Designing a minibinder for Cas2

The target is the bacterial CRISPR-associated endoribonuclease Cas2.

Target sequence: MSLRNMDRTILAVYDICDSGRLSRVAKALEGHGLRVQLSVFEMMLTPVKLRELHEKVNGLIDTHEDSVRYYIVCEKDWQKRQSIGVNVYGEPDWDRKFHVV

Starting binder: GRTADALWEPVVAVARRFMAARPDYNLPIFRLHEEDADPDDADSARFLPFLTRRPGAGGPNAREELDRNTEELSALLRRAIAEFRAQ

Predicted complex (target, then binder):
């Protein structure tokens, strides 16, 4: 299998200012068999499919005020995630600011 | 150790202290690194804290409080990570 077609664990992080655009982006991501966790979509995509999804999503957002970021997560980092609190859930918050530290 | 895994100790310590005062919040934390970085290198490790609030919690200022707490937590984490790296 070429590296070009290997699946990747991807975290998509949203900053979308309009509820209508957000709904359309969410529907587009659900079409790829994705898991939703809080305000973050988890997906397994090849690099080719990720590029196609990126182009589709860019057509749905207003690039002057919206952003969608994609983090490619190696398996080691995925297995190292932690969660603090009684339940690992919360309400989606599509217009909040996220910080990678 | 000085590995990326060793960073979890100060990160979790800050997160636990932060969350002790905030029982209506939840905090999943993901470790990330750039695709071509050494996954064991503590200097290349990044963290993505997803501070959230229990459904229905908070008053009329819930979003402002979430945003403020998210920024405070991020600053505390950045400081702890920088202190670890300076050792």
């Amino acid at each position: 299998m070429s590296l070009r077609n290997m699946d990747r664990t991807i975290l998509a992080v949203y900053d979308i200012c309009d509820s209508g655009r957000l709904s359309r982006v969410a529907k587009a991501l659900e079409g790829h068999g994705l898991r939703v966790q809080l305000s973050v979509f988890e997906m397994m995509l090849t690099p080719v499919k990720l590029r196609e999804l990126h182009e589709k999503v860019n057509g749905l957002i207003d690039t002057h005020e919206d952003s969608v970021r994609y983090y490619i997560v190696c398996e080691k980092d995925w297995q190292k995630r932690q969660s603090i609190g009684v339940n690992v859930y919360g309400e989606p918050d599509w217009d909040r600011k996220f910080h990678v530290v | 150790g000085r590995t990326a895994d060793a960073l979890w100790e100060p990160v979790v310590a800050v997160a636990r202290r932060f969350m002790a005062a905030r029982p209506d919040y939840n905090l999943p934390i993901f470790r990330l690194h750039e695709e071509d970085a050494d996954p064991d290198d503590a200097d290349s490790a990044r963290f993505l804290p997803f501070l959230t609030r229990r459904p229905g919690a908070g008053g009329p200022n819930a979003r402002e409080e979430l945003d403020r707490n998210t920024e405070e937590l991020s600053a505390l984490l950045r400081r702890a990570i920088a202190e670890f790296r300076a050792q």

All structures and binding effects here are predicted, not measured, and may be mistaken.

1. Q: What does L32→W/L51→T/R63→F do to the starting binder? A: Predicted binding is much weaker. Originally, strand residue L32 rests against target Y71, V73 and V100, the L51 backbone hydrogen-bonds to target R96, and helical R63 forms salt bridges with target D93 and D95. Phenylalanine cannot pair with those acids, and tryptophan may crowd its site, but the variant has no reliable placement to confirm either idea.

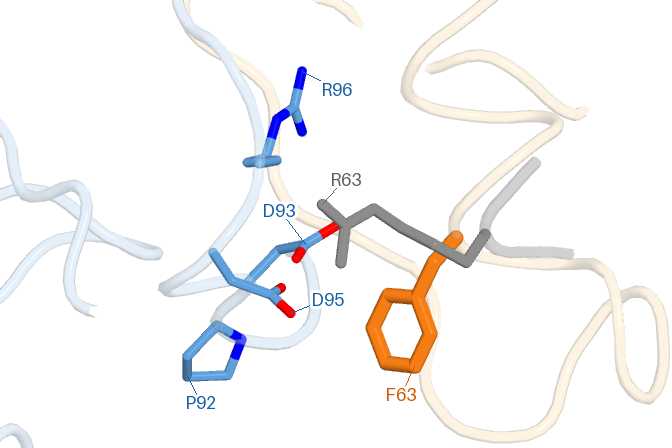
R63→F overlaid on the earlier pose near target D93, D95 and R96, with the old side chain gray, the new one orange and target residues blue. The close-ups each come from a single predicted structure, whose polar contacts are dashed; the text follows the consensus of the predictions, so the two can differ.

2. Q: How does F50→K/P55→R/R63→Y fare? A: It scores far below the running best, still the starting binder. No dependable complex emerges. Lysine puts a charge where F50, on the second strand, lay against hydrophobic target V40 and F98, and tyrosine removes the charge of R63. Either could cost more than replacing loop residue P55, which only grazed target Y89.

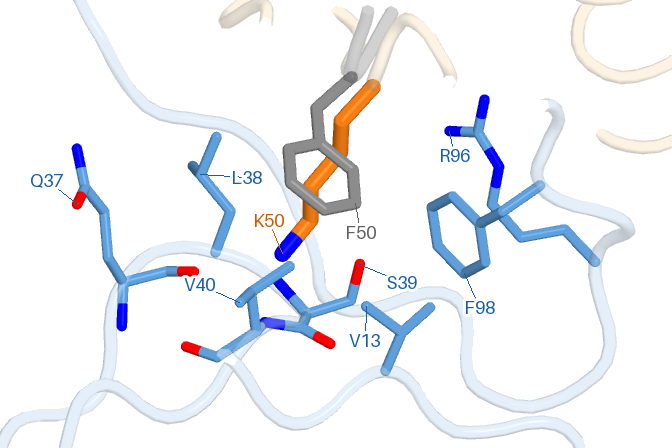
F50→K overlaid on the earlier pose, with target V13, V40 and F98.

3. Q: What follows from the strand swaps P28→E/F30→Y/T52→G? A: This is expected to be a much stronger binder, and it becomes the running best. Y30 keeps the old ring's contacts with target W78 and R81, reaches target L11, and hydrogen-bonds to target E42 with its added hydroxyl. Where proline made little contact, E28 lies against target Q37 and hydrogen-bonds to target S83, despite the nearby negative charge of target E42. G52 gives up threonine's contact with target L38. Elsewhere, binder R16 gains a hydrogen bond to target Q82, while the second helix loses its hold on target D93 and R96. The new polar bonds plausibly help, though no swap is tested alone.

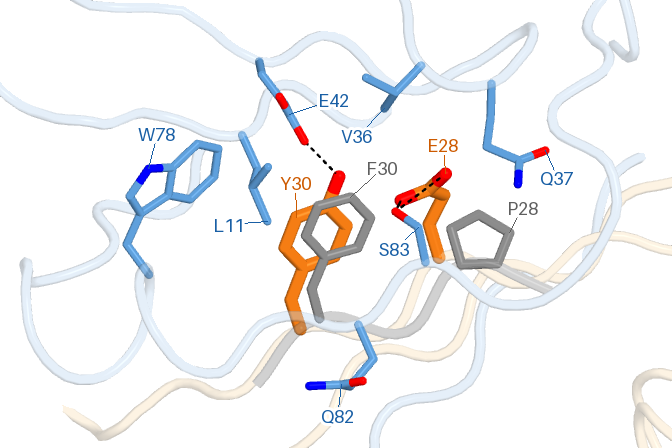
F30→Y and P28→E, with target L11, Q37, E42 and S83.

4. Q: How does R16→E/P55→R/R63→N compare? A: The predicted effect is strongly negative. The variant cannot be placed with confidence. Binder P55 and R63 have no lasting target contact in the running best, so suspicion falls on the charge reversal in the first helix, which replaces the arginine that bonds to target Q82.

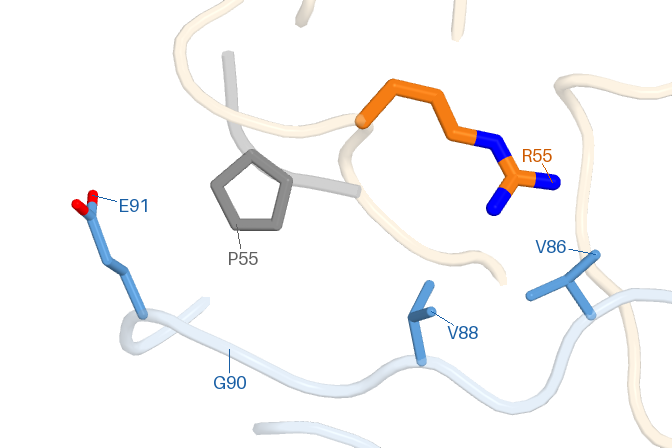
P55→R overlaid on the earlier pose, with target V86, V88 and E91.

5. Q: What about L27→I/F50→N/L51→V, all on strands? A: The variant scores far below the running best. F50 had covered target V13, Q37 and V40. The small, polar N50 loses that packing, and the binder shifts, with positions 50 and 51 making backbone bonds to target R96 and K97. I27 keeps its backbone bond to target I84 but no longer nestles against it. Lost hydrophobic contact is a likely cause.

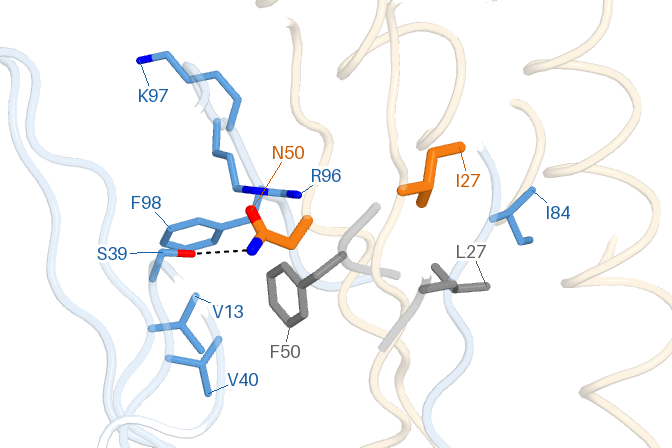
F50→N and L27→I, with target V13, V40, I84 and R96.

6. Q: What is the effect of L32→Y/E71→D? A: It is predicted to be deleterious. Leucine at 32 touches target Y71 and V73, whereas tyrosine keeps only Y71, and binder W8 and R16 lose their hydrogen bonds to the target. Binder position 71, in the second helix, has no stable contact either way, so a poor fit of the larger ring is the simpler explanation.

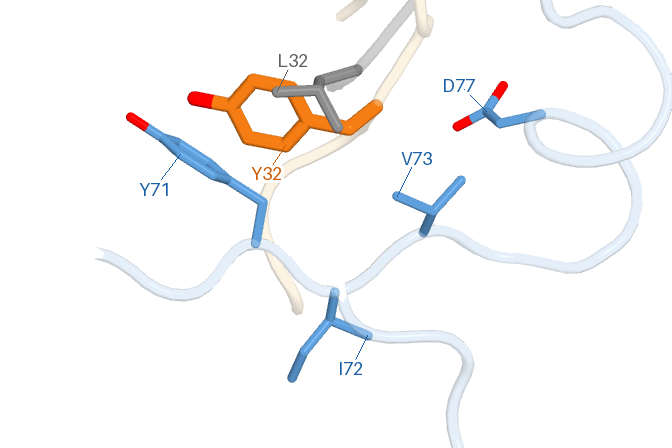
L32→Y, with target Y71, V73 and D77.

7. Q: And the same tyrosine in L32→Y/L51→A? A: Predicted binding is much weaker, with no trustworthy pose. The drop exceeds that in trial 6, hinting that alanine adds harm. Binder L51 only brushes target Q37, so its value may lie in supporting the binder's own fold.

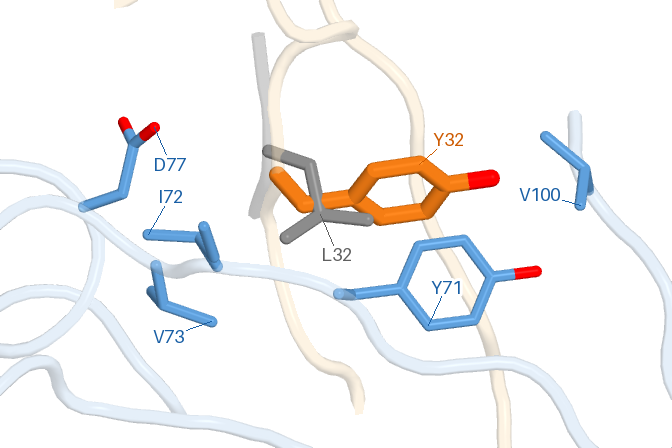
L32→Y overlaid on the earlier pose, with target Y71, V73 and V100.

8. Q: What do the conservative swaps L48→M/R63→K bring? A: The result is expected to be a weaker binder. On the second strand, M48 meets target Y71 as leucine did, and K63 stays as uninvolved as arginine. Binder W8, R16 and I29 lose interactions with target K80 and Q82, but the local contacts do not explain why.

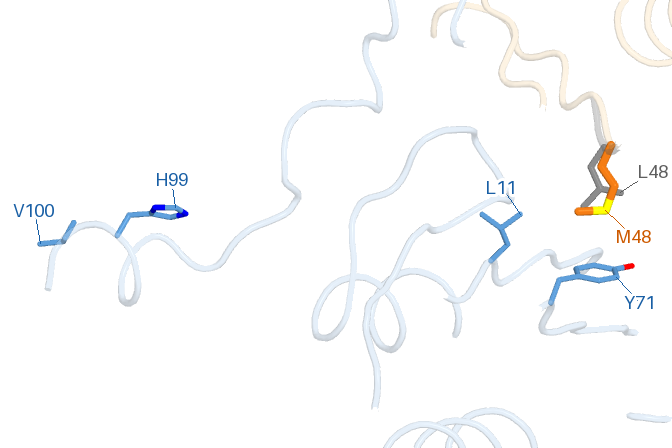
L48→M, with target L11, Y71 and V100.

9. Q: Where does P55→Q/R63→W land? A: It scores far below the running best. Both positions gain contacts: Q55 hydrogen-bonds to target D93 and D95, and W63 lies against target D95 and K97. Meanwhile, binder W8, R16 and L27 lose interactions with target K80, Q82 and I84. Engaging the target's tail seems a poor trade for loosening that stretch.

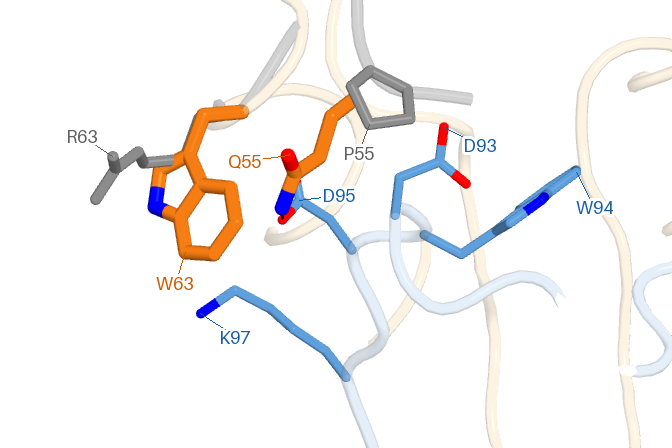
P55→Q and R63→W, with the old binder overlaid on the new pose beside target D93, W94, D95 and K97.

10. Q: How does G52→R/R54→K/S74→H perform? A: The predicted effect is large and negative. R52 reaches target V88, loop residue K54 remains peripheral, and helical H74 meets target H99 and V101. The same interactions with target K80, Q82 and I84 disappear as in trial 9, and binder D5 comes near the like-charged target D77. Again, new outlying contacts apparently fail to compensate.

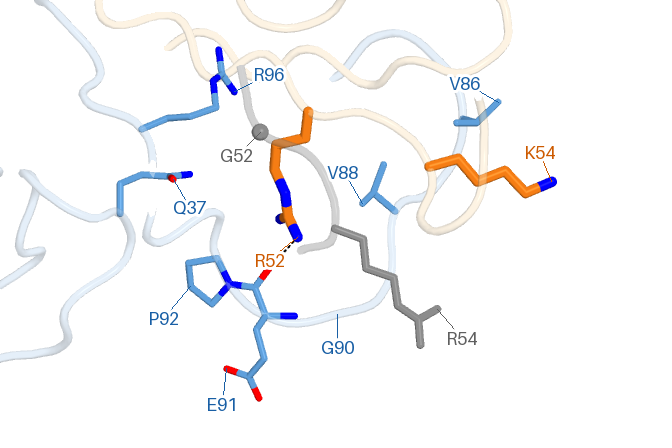
G52→R and R54→K, with target Q37, V86 and V88.

11. Q: What happens with M19→D/L51→E? A: Predicted binding is much weaker, although contacts change little. D19, in the first helix, still touches target I84, but sets a carboxylate against a hydrophobic side chain that methionine suited. E51 only skims target R96. The cost may come from shielding a charge from water or disturbing the binder's fold.

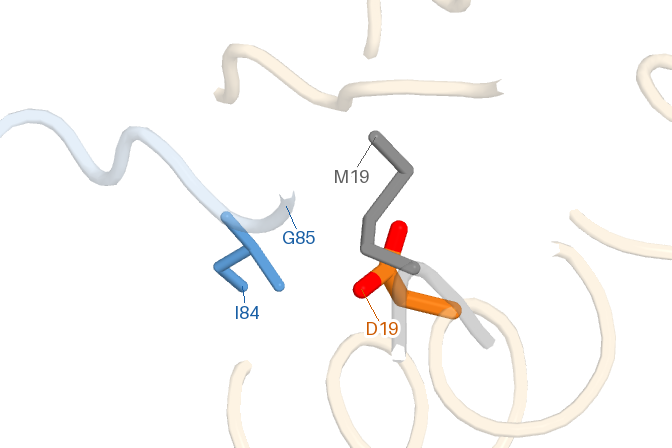
M19→D, with target I84 and G85.

12. Q: What comes of the first-strand swaps N26→Q/L32→Q? A: They are predicted to be neutral, and the running best stays. Q26 keeps asparagine's contact with target V86, loses target G85, and hydrogen-bonds to the backbone of target V36. Q32 exchanges packing on target Y71 and V73 for a hydrogen bond to the backbone of target I72. These bonds may offset the losses, which include the hydrogen bonds from binder W8 and R16.

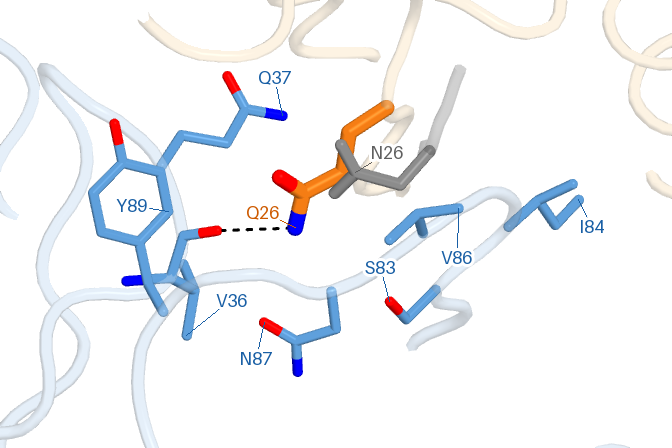
N26→Q, with target V36, Q37 and V86.

13. Q: How does the aromatic pair F50→W/L51→W do? A: It is expected to be a far weaker binder. No convincing pose is found. Tryptophan remains hydrophobic, but may be too large for the place F50 fills beside target V13 and V40. The added bulk at 51 could equally be responsible.

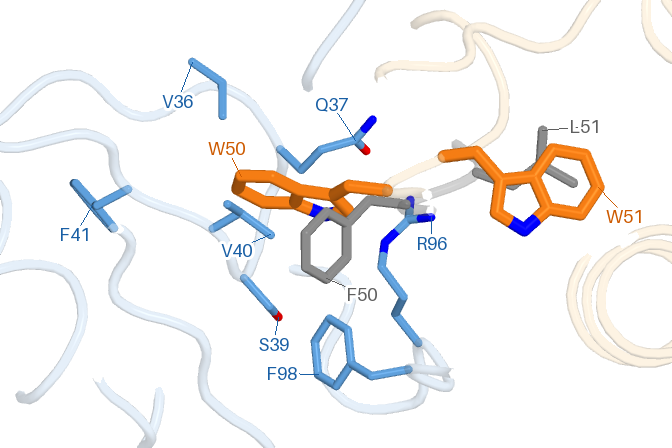
F50→W and L51→W overlaid on the earlier pose, with target Q37, V40 and F98.

14. Q: What does I29→D/R46→F change? A: It is predicted to be strongly deleterious, and its placement is uncertain. Binder I29 pairs backbone to backbone with target Q82, while R46, on the second strand, has no persistent contact. Aspartate is a poor strand former and may unsettle that pairing.

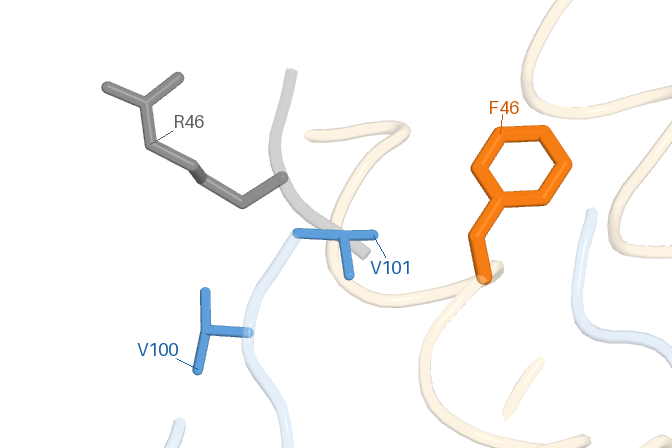
R46→F overlaid on the earlier pose, with target V100 and V101.

15. Q: What is the outcome of D5→G/P23→E/R63→Q? A: It scores far below the running best, without a reliable complex. Glycine removes the salt bridge from binder D5 to target K80 and may destabilize the first helix. Loop residue P23 hardly reaches target V86, though its rigidity could matter, and R63 has no steady contact to lose.

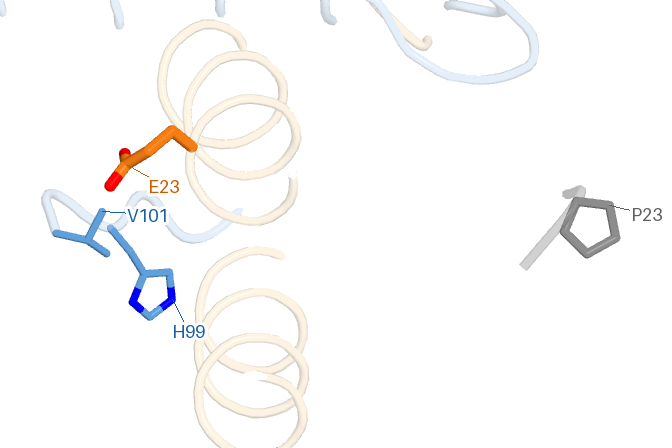
P23→E overlaid on the earlier pose, with target H99 and V101.

16. Q: How about R31→N/G52→Q/L77→W? A: The predicted effect is negative. On the first strand, N31 hydrogen-bonds to target D77 but lacks arginine's salt bridge and its reach to target K80. Q52 gains contacts with target Q37 and L38, while helical W77 makes no lasting ones. The lost charge pair may outweigh those gains.

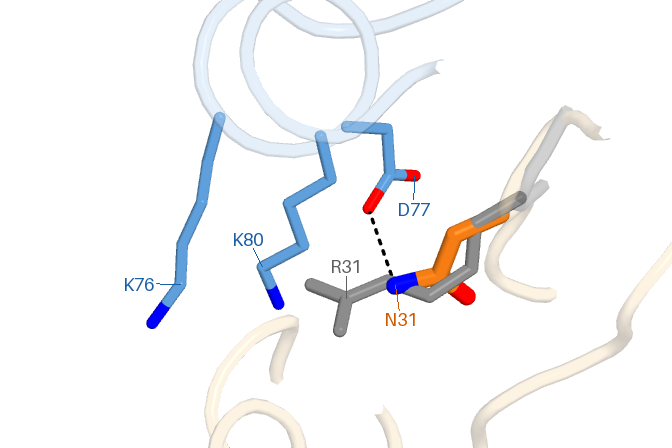
R31→N, with target K76, D77 and K80.

17. Q: What results from R16→Q/L27→F/D40→Y? A: Predicted binding is much weaker. F27 preserves leucine's backbone bond and packing with target I84. However, Q16 loses the hydrogen bond to target Q82, loop residue Y40 loses the salt bridge to target K76, and binder E28 lets go of target S83. The missing polar links are the likelier cause.

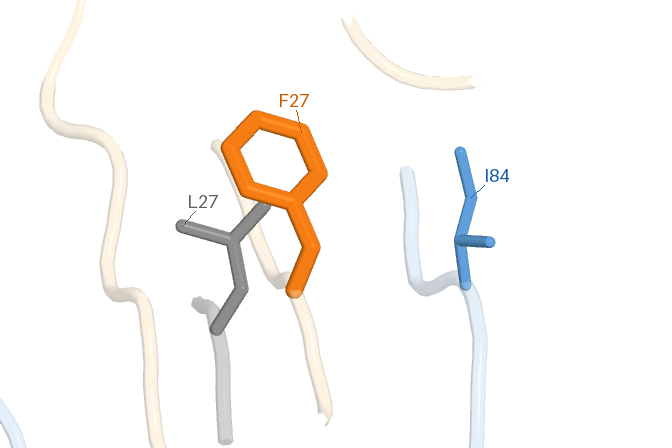
L27→F, with target I84.

18. Q: What do the first-strand swaps Y25→F/I29→L yield? A: They are predicted to be beneficial and join the running best. F25, like tyrosine, only grazes target I84, G85 and V86. L29 retains the backbone bond to target Q82 but loses its packing there, and binder H33 moves its packing from target C74 to D77. These small changes do not explain the gain; better packing within the binder is one possibility.

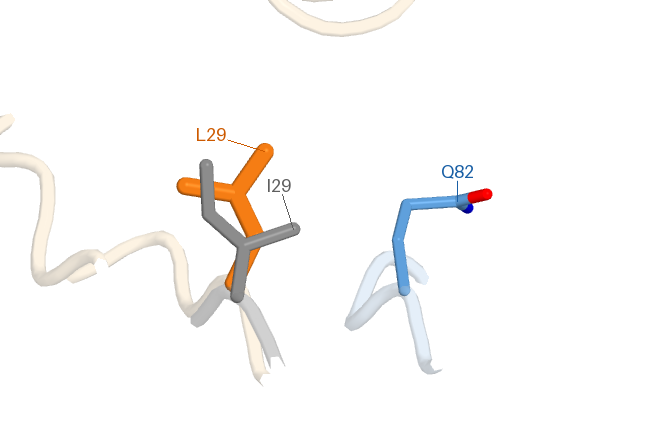
I29→L, with target Q82.

The overall best design comes from trial 18 and carries Y25→F/P28→E/I29→L/F30→Y/T52→G. It has a confidently modelled interface and scores far above the start.

Final binder: GRTADALWEPVVAVARRFMAARPDFNLELYRLHEEDADPDDADSARFLPFLGRRPGAGGPNAREELDRNTEELSALLRRAIAEFRAQ

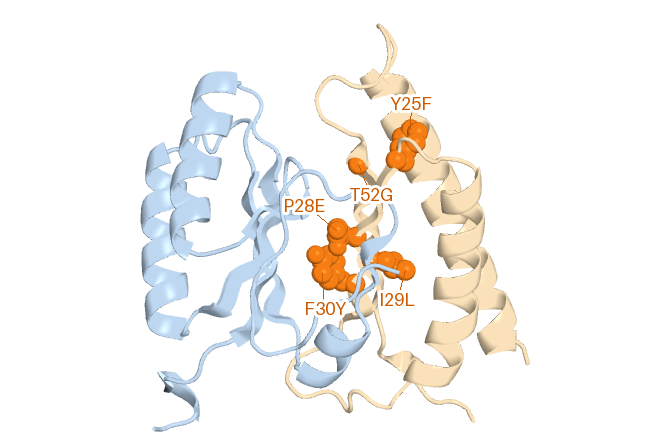
The whole final complex, with the target pale blue, the binder pale orange and side chains that differ from the start as orange spheres.

The predictions favor a binder whose first strand pairs with target Q82 and I84 through the backbones of positions 29 and 27, with leucine at each. Binder W8, V12, R16 and M19 flank this pairing along target K80 to I84. Hydrogen bonds from binder E28 to target S83, Y30 to target E42 and R16 to target Q82 add to it, as do salt bridges from binder D5, R31 and D40 to target K80, D77 and K76, respectively.

On the second strand, the predictions favor phenylalanine at 50 against target V13 and V40, leucine at 51 and glycine at 52 beside target Q37. Binder position 32, facing target Y71 and V73, suits leucine and tolerates glutamine alongside Q26, but appears to disfavor large rings.

Because the swaps come in groups, individual preferences remain inferences. On that basis, avoid acids at binder positions 16, 19 and 29, removal of the salt bridges, and contacts with the target's tail that come at the expense of its K80 to I84 stretch.